Antibody replacements against RlpA

The target, probable endolytic peptidoglycan transglycosylase RlpA from Actinomadura craniellae: MVAKPRKPPSRYRVVRSGSCRASYYWEAQATASGERFDPNELTAAHRTLPLNSRVRVTNPGNGDSVVVRINDRGPFTGGRCLDLSRAAMSAIGGTSAGVIPVRYQLLGRT

The starting antibody Fv: VH: EVQLQESGAELVRPGTSVKMSCKAAGYSFAFSGIGWVKQRPGHGLEWIGDIFPIDGEANYNEKFKGKATLTADTSSSTAYMQLSSLTSEDSALYYCARALRRSGSPFGYWGQGTLVTVSA VL: DIVMTQSPASLSASVGETVTITCRASENIDKFLTWYQQKQGKSPQLLVYNANLLAEGVPSRFSGSGSGTQFSLKINSLQPEDFGSYYCQHLGINSWTFGTGTKLEIK

Predicted starting complex, target first:
């Protein structure tokens, strides 16, 4: 009995999740992945999530989400675990507040 | 361009307090961390703590808890450090420094330092 | 608290020489290690972060390496402007310890 696989729409499964506070940054410099930081790309820094992984970040205050690629390391404070690019933070409505609570989901391919 | 201008030198007596300032320009002050670093001759650099101005969250080196108090005023783009119960061990040059891209990041931009001299 | 120990505490070298400064952490700090340069009478300046990434504007004669507990800063072909003090720093959760410092003097 062979299952009939459907080609799913482009989607991810959640491998790991968590919550913390996120801040953002926009100034150009090299990232931990070696690429040039571009504040208009949907990217983020995290201490331990794999470089080049995809992470869905949700602002629980408004329900907005964005998928970012991890390309950098940090932040190094106990209360924050994500630094988003300006574009990523703007996409979830957090730029005015500057630091917001978020939920995040490490995504893997199905 | 990022600029950090620290307040002028202080000559103070033991047992008093001093409050120094770090006025920022050339970037969005509220959204980048400001750290403070102590330098005494022959003792190198010591991290005192940092503050993230938009939410006022401060983190301290345990050695400086109770000694240093960090605040920030986003309307004037100015960070402050107050040192209390001054002793001769507090005589030092104090730098403010801005995180390169986020709170807890390496210090990419530094002020010129505020010299504090505690003298009986 | 993490202790960051640099060696040597001081060294003398001539323009054109290559020098290496080391920084040892008392426990594993991954690659969360930063290097600063402080010229006499000036504020510190960022040189290297994440152990091996050069800050913007830093000449390629500087290079950082290492992970875990042992790290190095190498300066190829010293220039007159390279003399001064060098500090490593660990960046950990609410623990941003500087190393003991290395003074690099002209011979």
């Amino acid at each position: 009995m062979v299952a009939k696989p459907r080609k799913p729409p482009s989607r991810y499964r959640v491998v790991r999740s968590g919550s913390c506070r996120a801040s953002y940054y926009w100034e150009a410099q090299a990232t931990a992945s070696g690429e040039r930081f571009d504040p208009n790309e949907l990217t983020a820094a995290h201490r331990t999530l794999p470089l080049n992984s995809r992470v869905r970040v949700t602002n629980p205050g408004n329900g907005d989400s964005v998928v970012v690629r991890i390309n950098d390391r940090g932040p190094f404070t106990g209360g924050r675990c994500l630094d988003l690019s300006r574009a990523a933070m703007s996409a979830i409505g957090g730029t005015s507040a500057g630091v917001i609570p978020v939920r995040y989901q490490l995504l893997g391919r199905t | 361009e990022v600029q950090l201008q620290e307040s002028g030198a202080e000559l103070v007596r033991p047992g008093t307090s001093v409050k120094m300032s770090c006025k920022a320009a050339g970037y969005s002050f509220a959204f980048s961390g400001i750290g403070w670093v102590k330098q005494r001759p022959g003792h190198g650099l010591e991290w005192i703590g940092d503050i993230f101005p938009i939410d006022g969250e401060a983190n301290y080196n345990e050695k400086f808890k109770g000694k240093a108090t960090l605040t920030a005023d986003t309307s004037s783009s100015t960070a402050y450090m107050q040192l209390s119960s001054l002793t001769s061990e507090d005589s030092a040059l104090y730098y403010c420094a801005r995180a390169l891209r986020r709170s807890g990041s390496p210090f990419g931009y530094w002020g010129q330092g505020t010299l504090v001299t505690v003298s009986a | 608290d993490i202790v960051m120990t640099q060696s040597p505490a001081s060294l003398s070298a001539s323009v054109g020489e290559t020098v290496t400064i080391t920084c040892r952490a008392s426990e594993n700090i991954d690659k969360f290690l930063t290097w600063y340069q402080q010229k006499q009478g000036k504020s510190p300046q960022l040189l290297v972060y994440n152990a091996n990434l050069l800050a913007e504007g830093v000449p390629s004669r500087f290079s950082g390496s290492g992970s875990g507990t042992q790290f190095s800063l190498k300066i190829n072909s010293l220039q007159p402007e390279d003399f001064g003090s060098y500090y490593c720093q660990h960046l950990g959760i609410n623990s941003w310890t500087f190393g003991t410092g290395t003074k690099l003097e002209i011979k």

The site spans target strand residues R21, Y24, Y25 and D83, plus loops that include W26 to A32, R36, R47, D72 to R80 and T95 to V99. Antibody residues are marked HC (heavy chain) or LC (light chain) and numbered sequentially along each chain; unmarked residues are the target's.

All structures and binding outcomes here are computed predictions, not measurements. Each trial modifies the best design so far and is judged against it, and only improvements carry forward.

1. Would I regret ordering HC R101G with LC I93L? Result: No, predicted binding improves, and both carry forward. In CDR-H3, HC R101 lay against Y25, whereas glycine lightly brushes Y24, Y25, E27 and Q29. In CDR-L3, LC L93 trades isoleucine's contacts with R47 and F76 for T77. Shedding bulk may help CDR-H3 settle, though either replacement could be responsible.

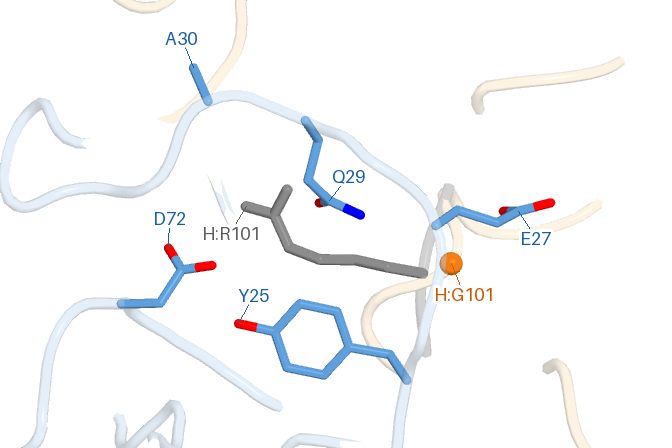
HC R101G near Y25, E27 and Q29, with the old side chain gray, the new one orange and target residues blue. Dashes in these pictures mark polar contacts in a single prediction; the text counts only contacts that most of the models share.

2. My budget covers only variants that improve binding. Does HC D55S with LC L91R qualify? Result: It doesn't; predicted binding falls sharply. HC D55 formed a salt bridge with R21, and LC L91 rested on F76. The variant cannot be placed reliably, but serine removes a complementary charge and arginine puts a charge into a hydrophobic contact.

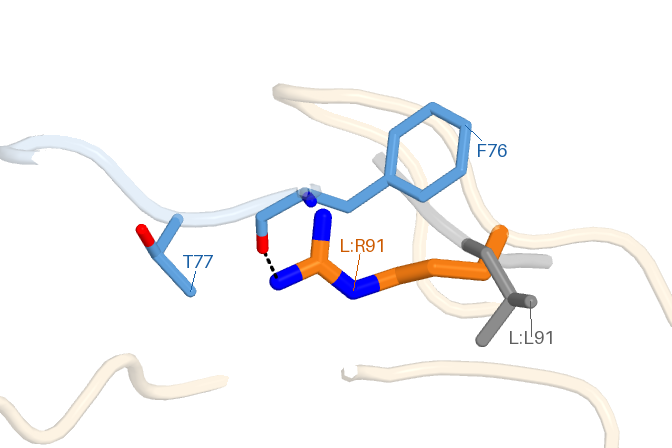
LC L91R near F76 and T77.

3. Is there any binding benefit from HC F52Y, D55N and L100G together? Result: None; they are a large predicted liability. HC F52 lay against R80 and V99, HC D55 paired with R21, and HC L100 grazed Q29. No dependable model of the complex emerges. Neutralizing the aspartate again is one suspect, alongside the added hydroxyl and a looser CDR-H3.

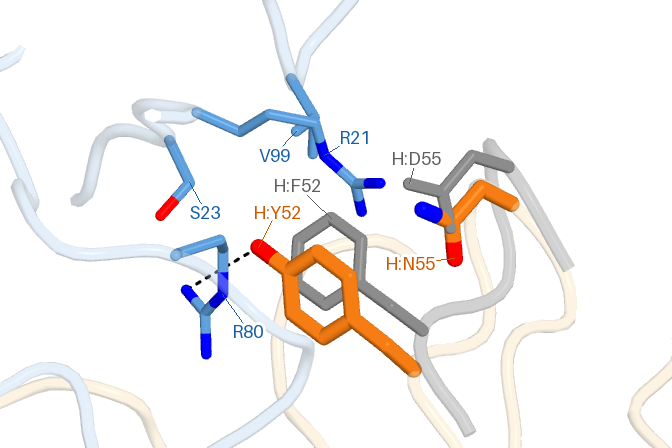
HC F52Y and D55N near R21, R80 and V99.

4. I plan to introduce HC G101R and LC N94D. What happens to binding? Result: Predicted binding decreases. The restored arginine only skims Y25 and D83. LC D94 keeps asparagine's hydrogen bond to the G78 backbone and adds contact with T77. Elsewhere, HC R102 loses its hydrogen bond to the R73 backbone and LC E56 its salt bridge with R36, which may outweigh that gain.

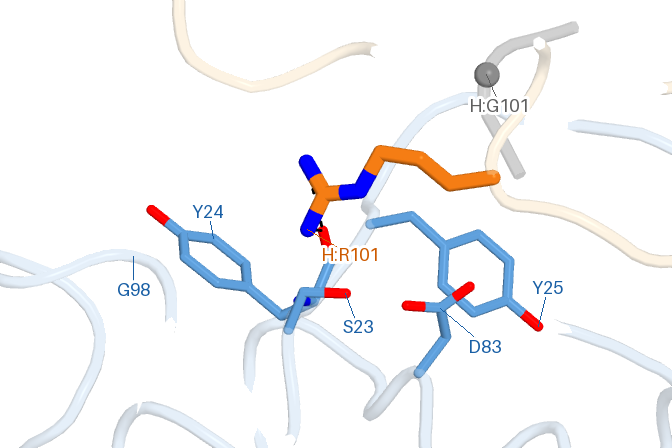
HC G101R near Y24, Y25 and D83, with the old binder laid onto the new pose.

5. Would HC F52L with HC S103D compromise the hold on the target? Result: Yes, the predicted hold weakens. Leucine preserves the contacts with R80 and V99. HC S103 hydrogen-bonded to S23 and R80 and, through its backbone, to D83; aspartate exchanges these for contact and a salt bridge with R80. One charge pair may be poor compensation for that network, especially near acidic D83.

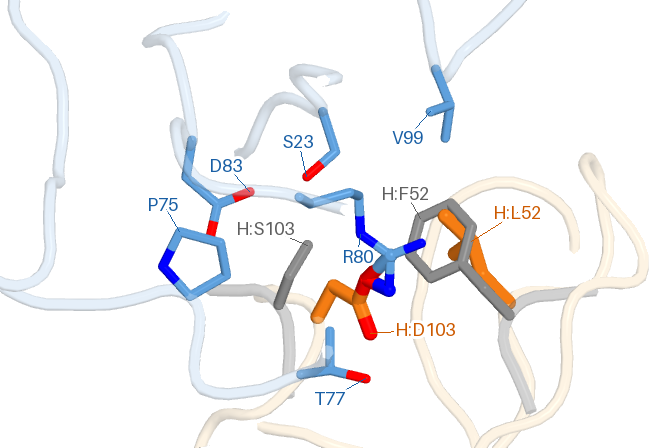
HC S103D and F52L near S23, R80, D83 and V99.

6. If HC F52D and LC L53N were adopted, would they be worth keeping? Result: No, predicted binding declines steeply. HC F52 covered R80 and V99, while LC L53 leaned on T31. The new arrangement is uncertain, but both replacements turn nonpolar contact surfaces polar, and nearby R80 seems insufficient to rescue the aspartate.

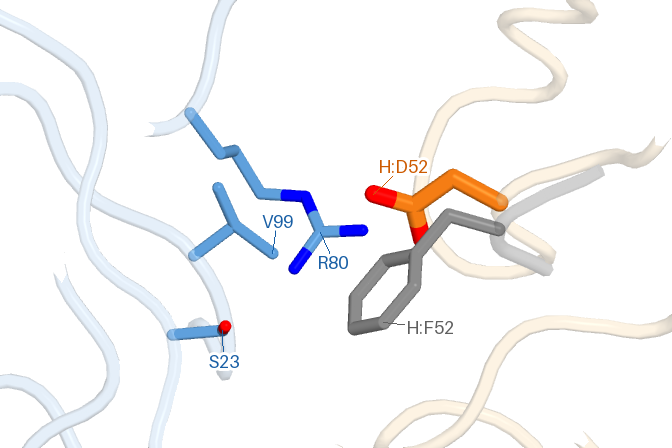
HC F52D near S23, R80 and V99, with the variant laid onto the earlier design's pose.

7. Would I regret ordering HC D50M, F52Q and R98L together? Result: Probably; predicted binding gets much worse, and the antibody finds no convincing position. HC D50 only grazed T77, but HC F52 met R80 and V99, and HC R98 formed a salt bridge with E27. Losing the hydrophobic ring, the charge pair or both could explain the drop.

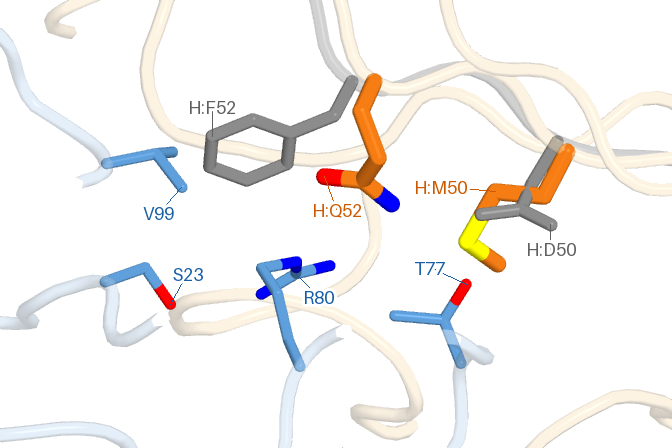
HC F52Q and D50M near T77, R80 and V99, with the variant laid onto the earlier design's pose.

8. Does HC L100V with LC Y49G earn a place in my budget? Result: It doesn't; predicted binding goes down. Valine, like leucine, just brushes Q29. Framework residue LC Y49 hydrogen-bonded to the A30 backbone, which glycine cannot reach. The antibody shifts: HC D50 gains contacts with T77 and G78, and HC D55 with V99, but HC R102 releases D72 and R73, and LC F32 leaves F76. The tyrosine may have steadied the whole arrangement.

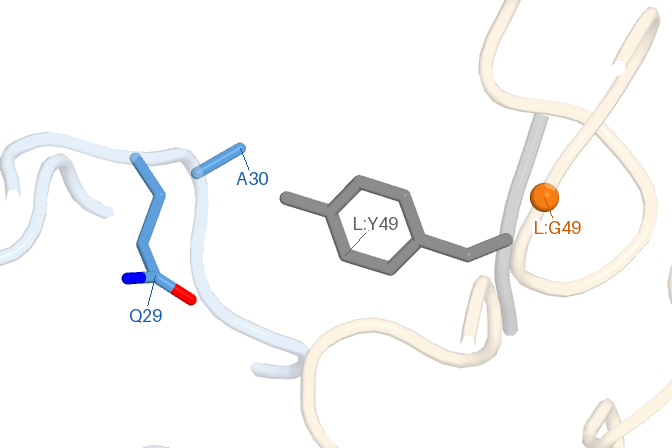
LC Y49G near Q29 and A30.

9. Any binding benefit from LC L93K with LC W96N? Result: None; they are a predicted liability. Lysine leaves T77 for R47 and G78, bringing two positive charges together. LC W96 lay against F76 and hydrogen-bonded to its backbone; asparagine makes no lasting contact. LC L53 gains A32, but LC N94 loses its bond to G78. Repulsion and the missing ring are both plausible costs.

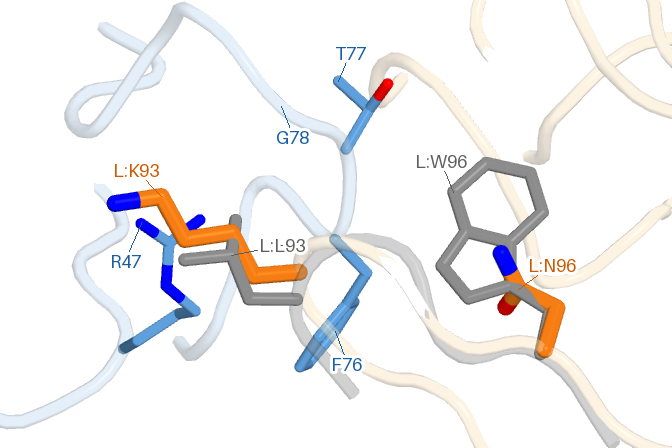
LC L93K and W96N near R47, F76, T77 and G78.

10. What happens to binding if I introduce HC A99S and G101R? Result: Predicted binding decreases. HC position 99 stays off the target with either residue. Arginine returns to Y25, and HC R102 again loses its bond to the R73 backbone. Together with trials 1 and 4, this suggests that a bulky HC position 101 disturbs the loop.

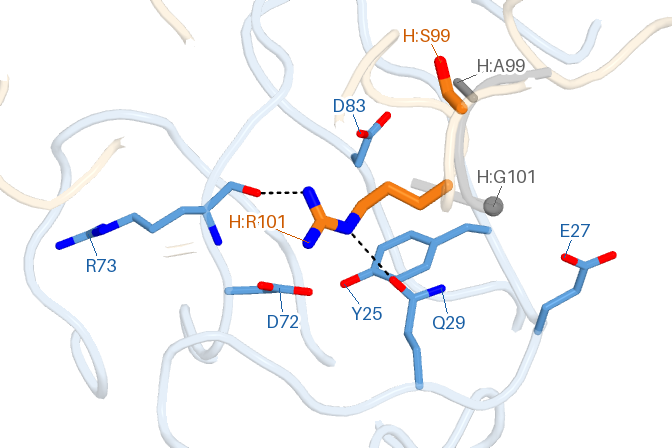
HC G101R and A99S near Y25, E27 and R73.

11. Would HC D55E, R98L and L100I together compromise the hold? Result: Yes, the predicted hold weakens greatly, leaving no trustworthy pose. Glutamate retains the charge that paired with R21 but lengthens its reach, and isoleucine alters a marginal contact with Q29. Leucine cannot replace HC R98's salt bridge with E27, a suspect shared with trial 7.

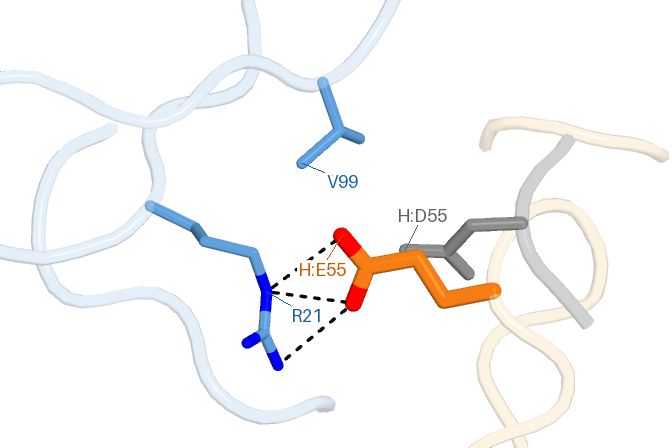
HC D55E near R21 and V99.

12. Would LC F32Y with LC L93K be worth keeping? Result: No, predicted binding declines severely. Tyrosine keeps phenylalanine's contacts with R73 and F76 and adds hydrogen bonds to R73 and the R47 backbone. Lysine again abandons T77 to sit by positive R47, and LC N94 again loses its bond to G78. Repulsion may contribute, although the contacts do not explain so large a drop.

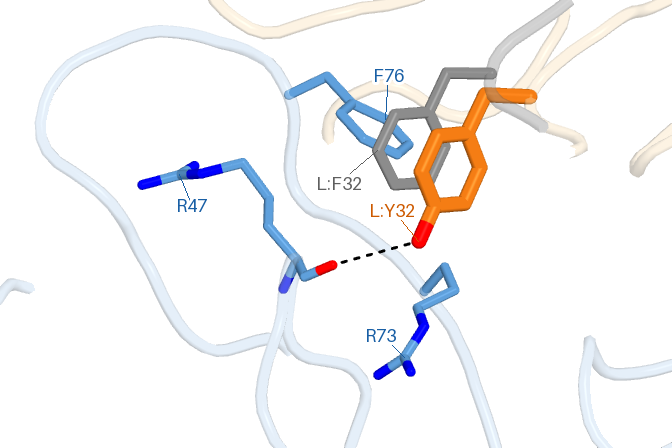
LC F32Y near R47, R73 and F76.

13. Would I regret ordering HC R102G with LC Y49R? Result: No, predicted binding improves, and both carry forward. HC R102 gives up its Y25 contact, D72 salt bridge and bond to the R73 backbone; glycine's backbone hydrogen-bonds to D83 instead. HC S103 now bonds to D72 and R73, and HC F31 reaches S96. LC R49 keeps the A30 backbone bond and also touches and hydrogen-bonds to Q29. A slimmer CDR-H3 may fit better, but the light chain could equally supply the gain.

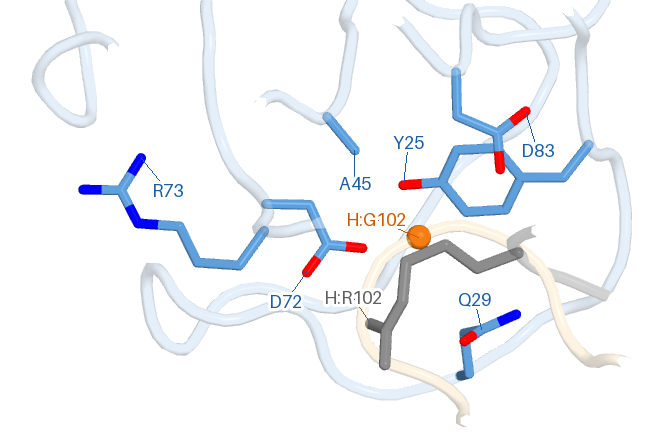
HC R102G near Y25, D72, R73 and D83.

14. Do HC F52M, HC A99S and LC N50L together qualify for my budget? Result: They qualify; predicted binding goes up, and all three carry forward. Methionine keeps V99 but drops R80, and HC S99 remains off the target. LC N50 merely brushed A32, whereas leucine nestles against A32 and R73. That added nonpolar contact may outweigh LC R49's lost hydrogen bond to Q29, though no replacement is isolated.

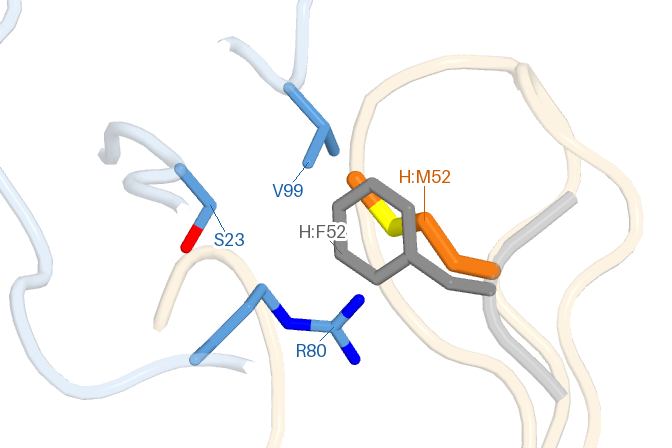
HC F52M near S23, R80 and V99.

15. Any binding benefit from LC L50H, L53T and W96F? Result: No predicted benefit or harm, so the best design so far stands. Histidine still meets A32 and R73, while threonine loosens the T31 contact. Phenylalanine touches F76 and T77 but lacks tryptophan's hydrogen bond. HC D50 gains T77 and LC R49 regains its Q29 bond, while LC L93 loses T77 and LC N94 its G78 bond. These changes appear to cancel.

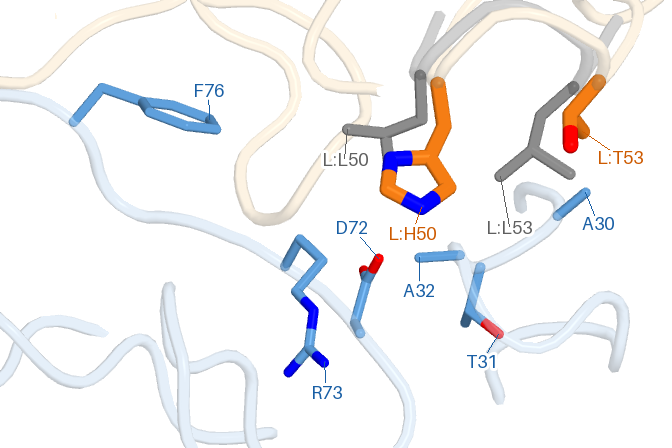
LC L50H and L53T near A30, T31, A32 and R73.

16. I plan to introduce HC G102F, LC L53S and LC N94I. What happens? Result: Predicted binding decreases sharply. Phenylalanine touches Y25, Q29 and D83 but loses glycine's backbone bond to D83. Serine slips off T31, only skimming A30. LC N94 hydrogen-bonded to F76, T77 and G78, whereas isoleucine keeps no stable contact. HC F31 also leaves Y24. The added bulk seems a poor exchange for so much polar pairing.

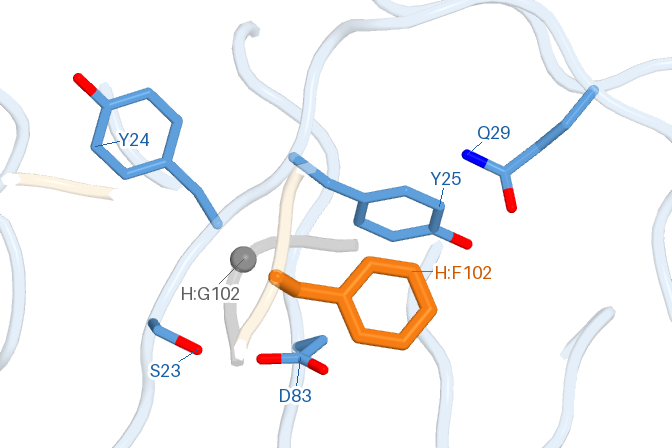
HC G102F near Y25, Q29 and D83.

17. Would HC I54L with HC G104A compromise the hold? Result: Yes, the predicted hold weakens greatly. HC I54 grazed A97 and V99; leucine presses more fully on V99. HC G104 skimmed F76; alanine forms a backbone hydrogen bond with R73. However, HC S28 loses W26, HC F31 loses S96, and HC N59 loses its bond to T77. Small local changes may have unseated distant contacts.

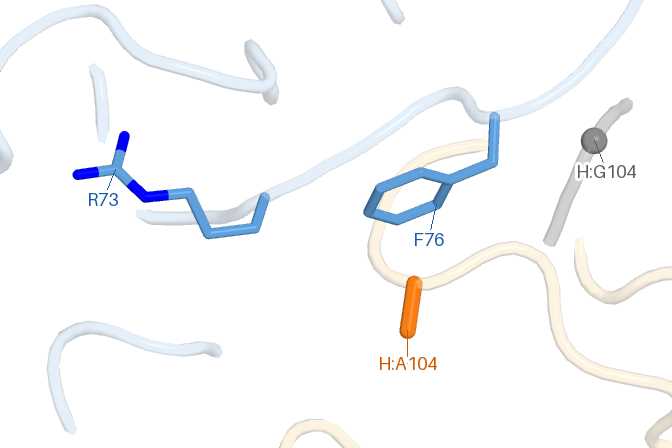
HC G104A near R73 and F76, with the old binder laid onto the new pose.

The best design overall comes from trial 14 and carries HC F52M, A99S, R101G and R102G with LC Y49R, N50L and I93L. It is confidently modelled and predicted to bind far better than the start.

Its sequence: VH: EVQLQESGAELVRPGTSVKMSCKAAGYSFAFSGIGWVKQRPGHGLEWIGDIMPIDGEANYNEKFKGKATLTADTSSSTAYMQLSSLTSEDSALYYCARSLGGSGSPFGYWGQGTLVTVSA VL: DIVMTQSPASLSASVGETVTITCRASENIDKFLTWYQQKQGKSPQLLVRLANLLAEGVPSRFSGSGSGTQFSLKINSLQPEDFGSYYCQHLGLNSWTFGTGTKLEIK

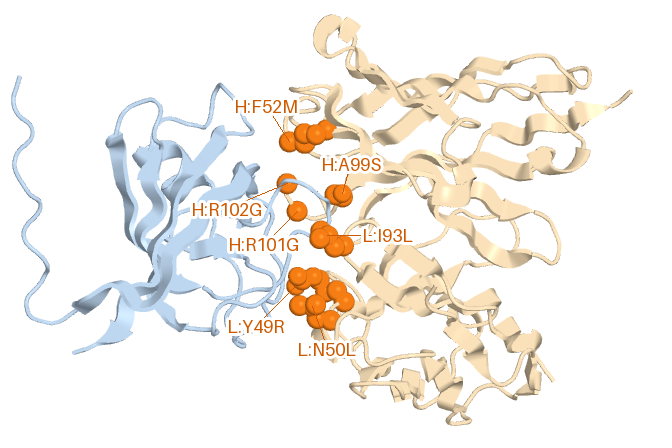
The final complex, with the target pale blue, the binder pale orange and side chains that differ from the start as orange spheres.

What does this target want? The predictions favor hydrophobic surfaces: HC F31 against Y24 and W26, HC M52 against V99, LC F32, L91 and W96 around F76, and LC L50, L53 and L93 against A32, T31 and T77, respectively. They favor complementary charges: HC D55 with R21, HC R98 with E27, LC E56 with R36, and LC R49 with D72 in the final model. They also favor small residues across HC positions 101 to 104, LC N94 hydrogen-bonding along F76 to G78, and a side chain at LC position 49 that can donate a hydrogen bond to the A30 backbone.

The predictions disfavor bulk at HC positions 101 and 102, polar residues at HC position 52, lysine beside R47, and disturbing the R21 or E27 salt bridges. Because every trial combines replacements, these preferences remain inferences.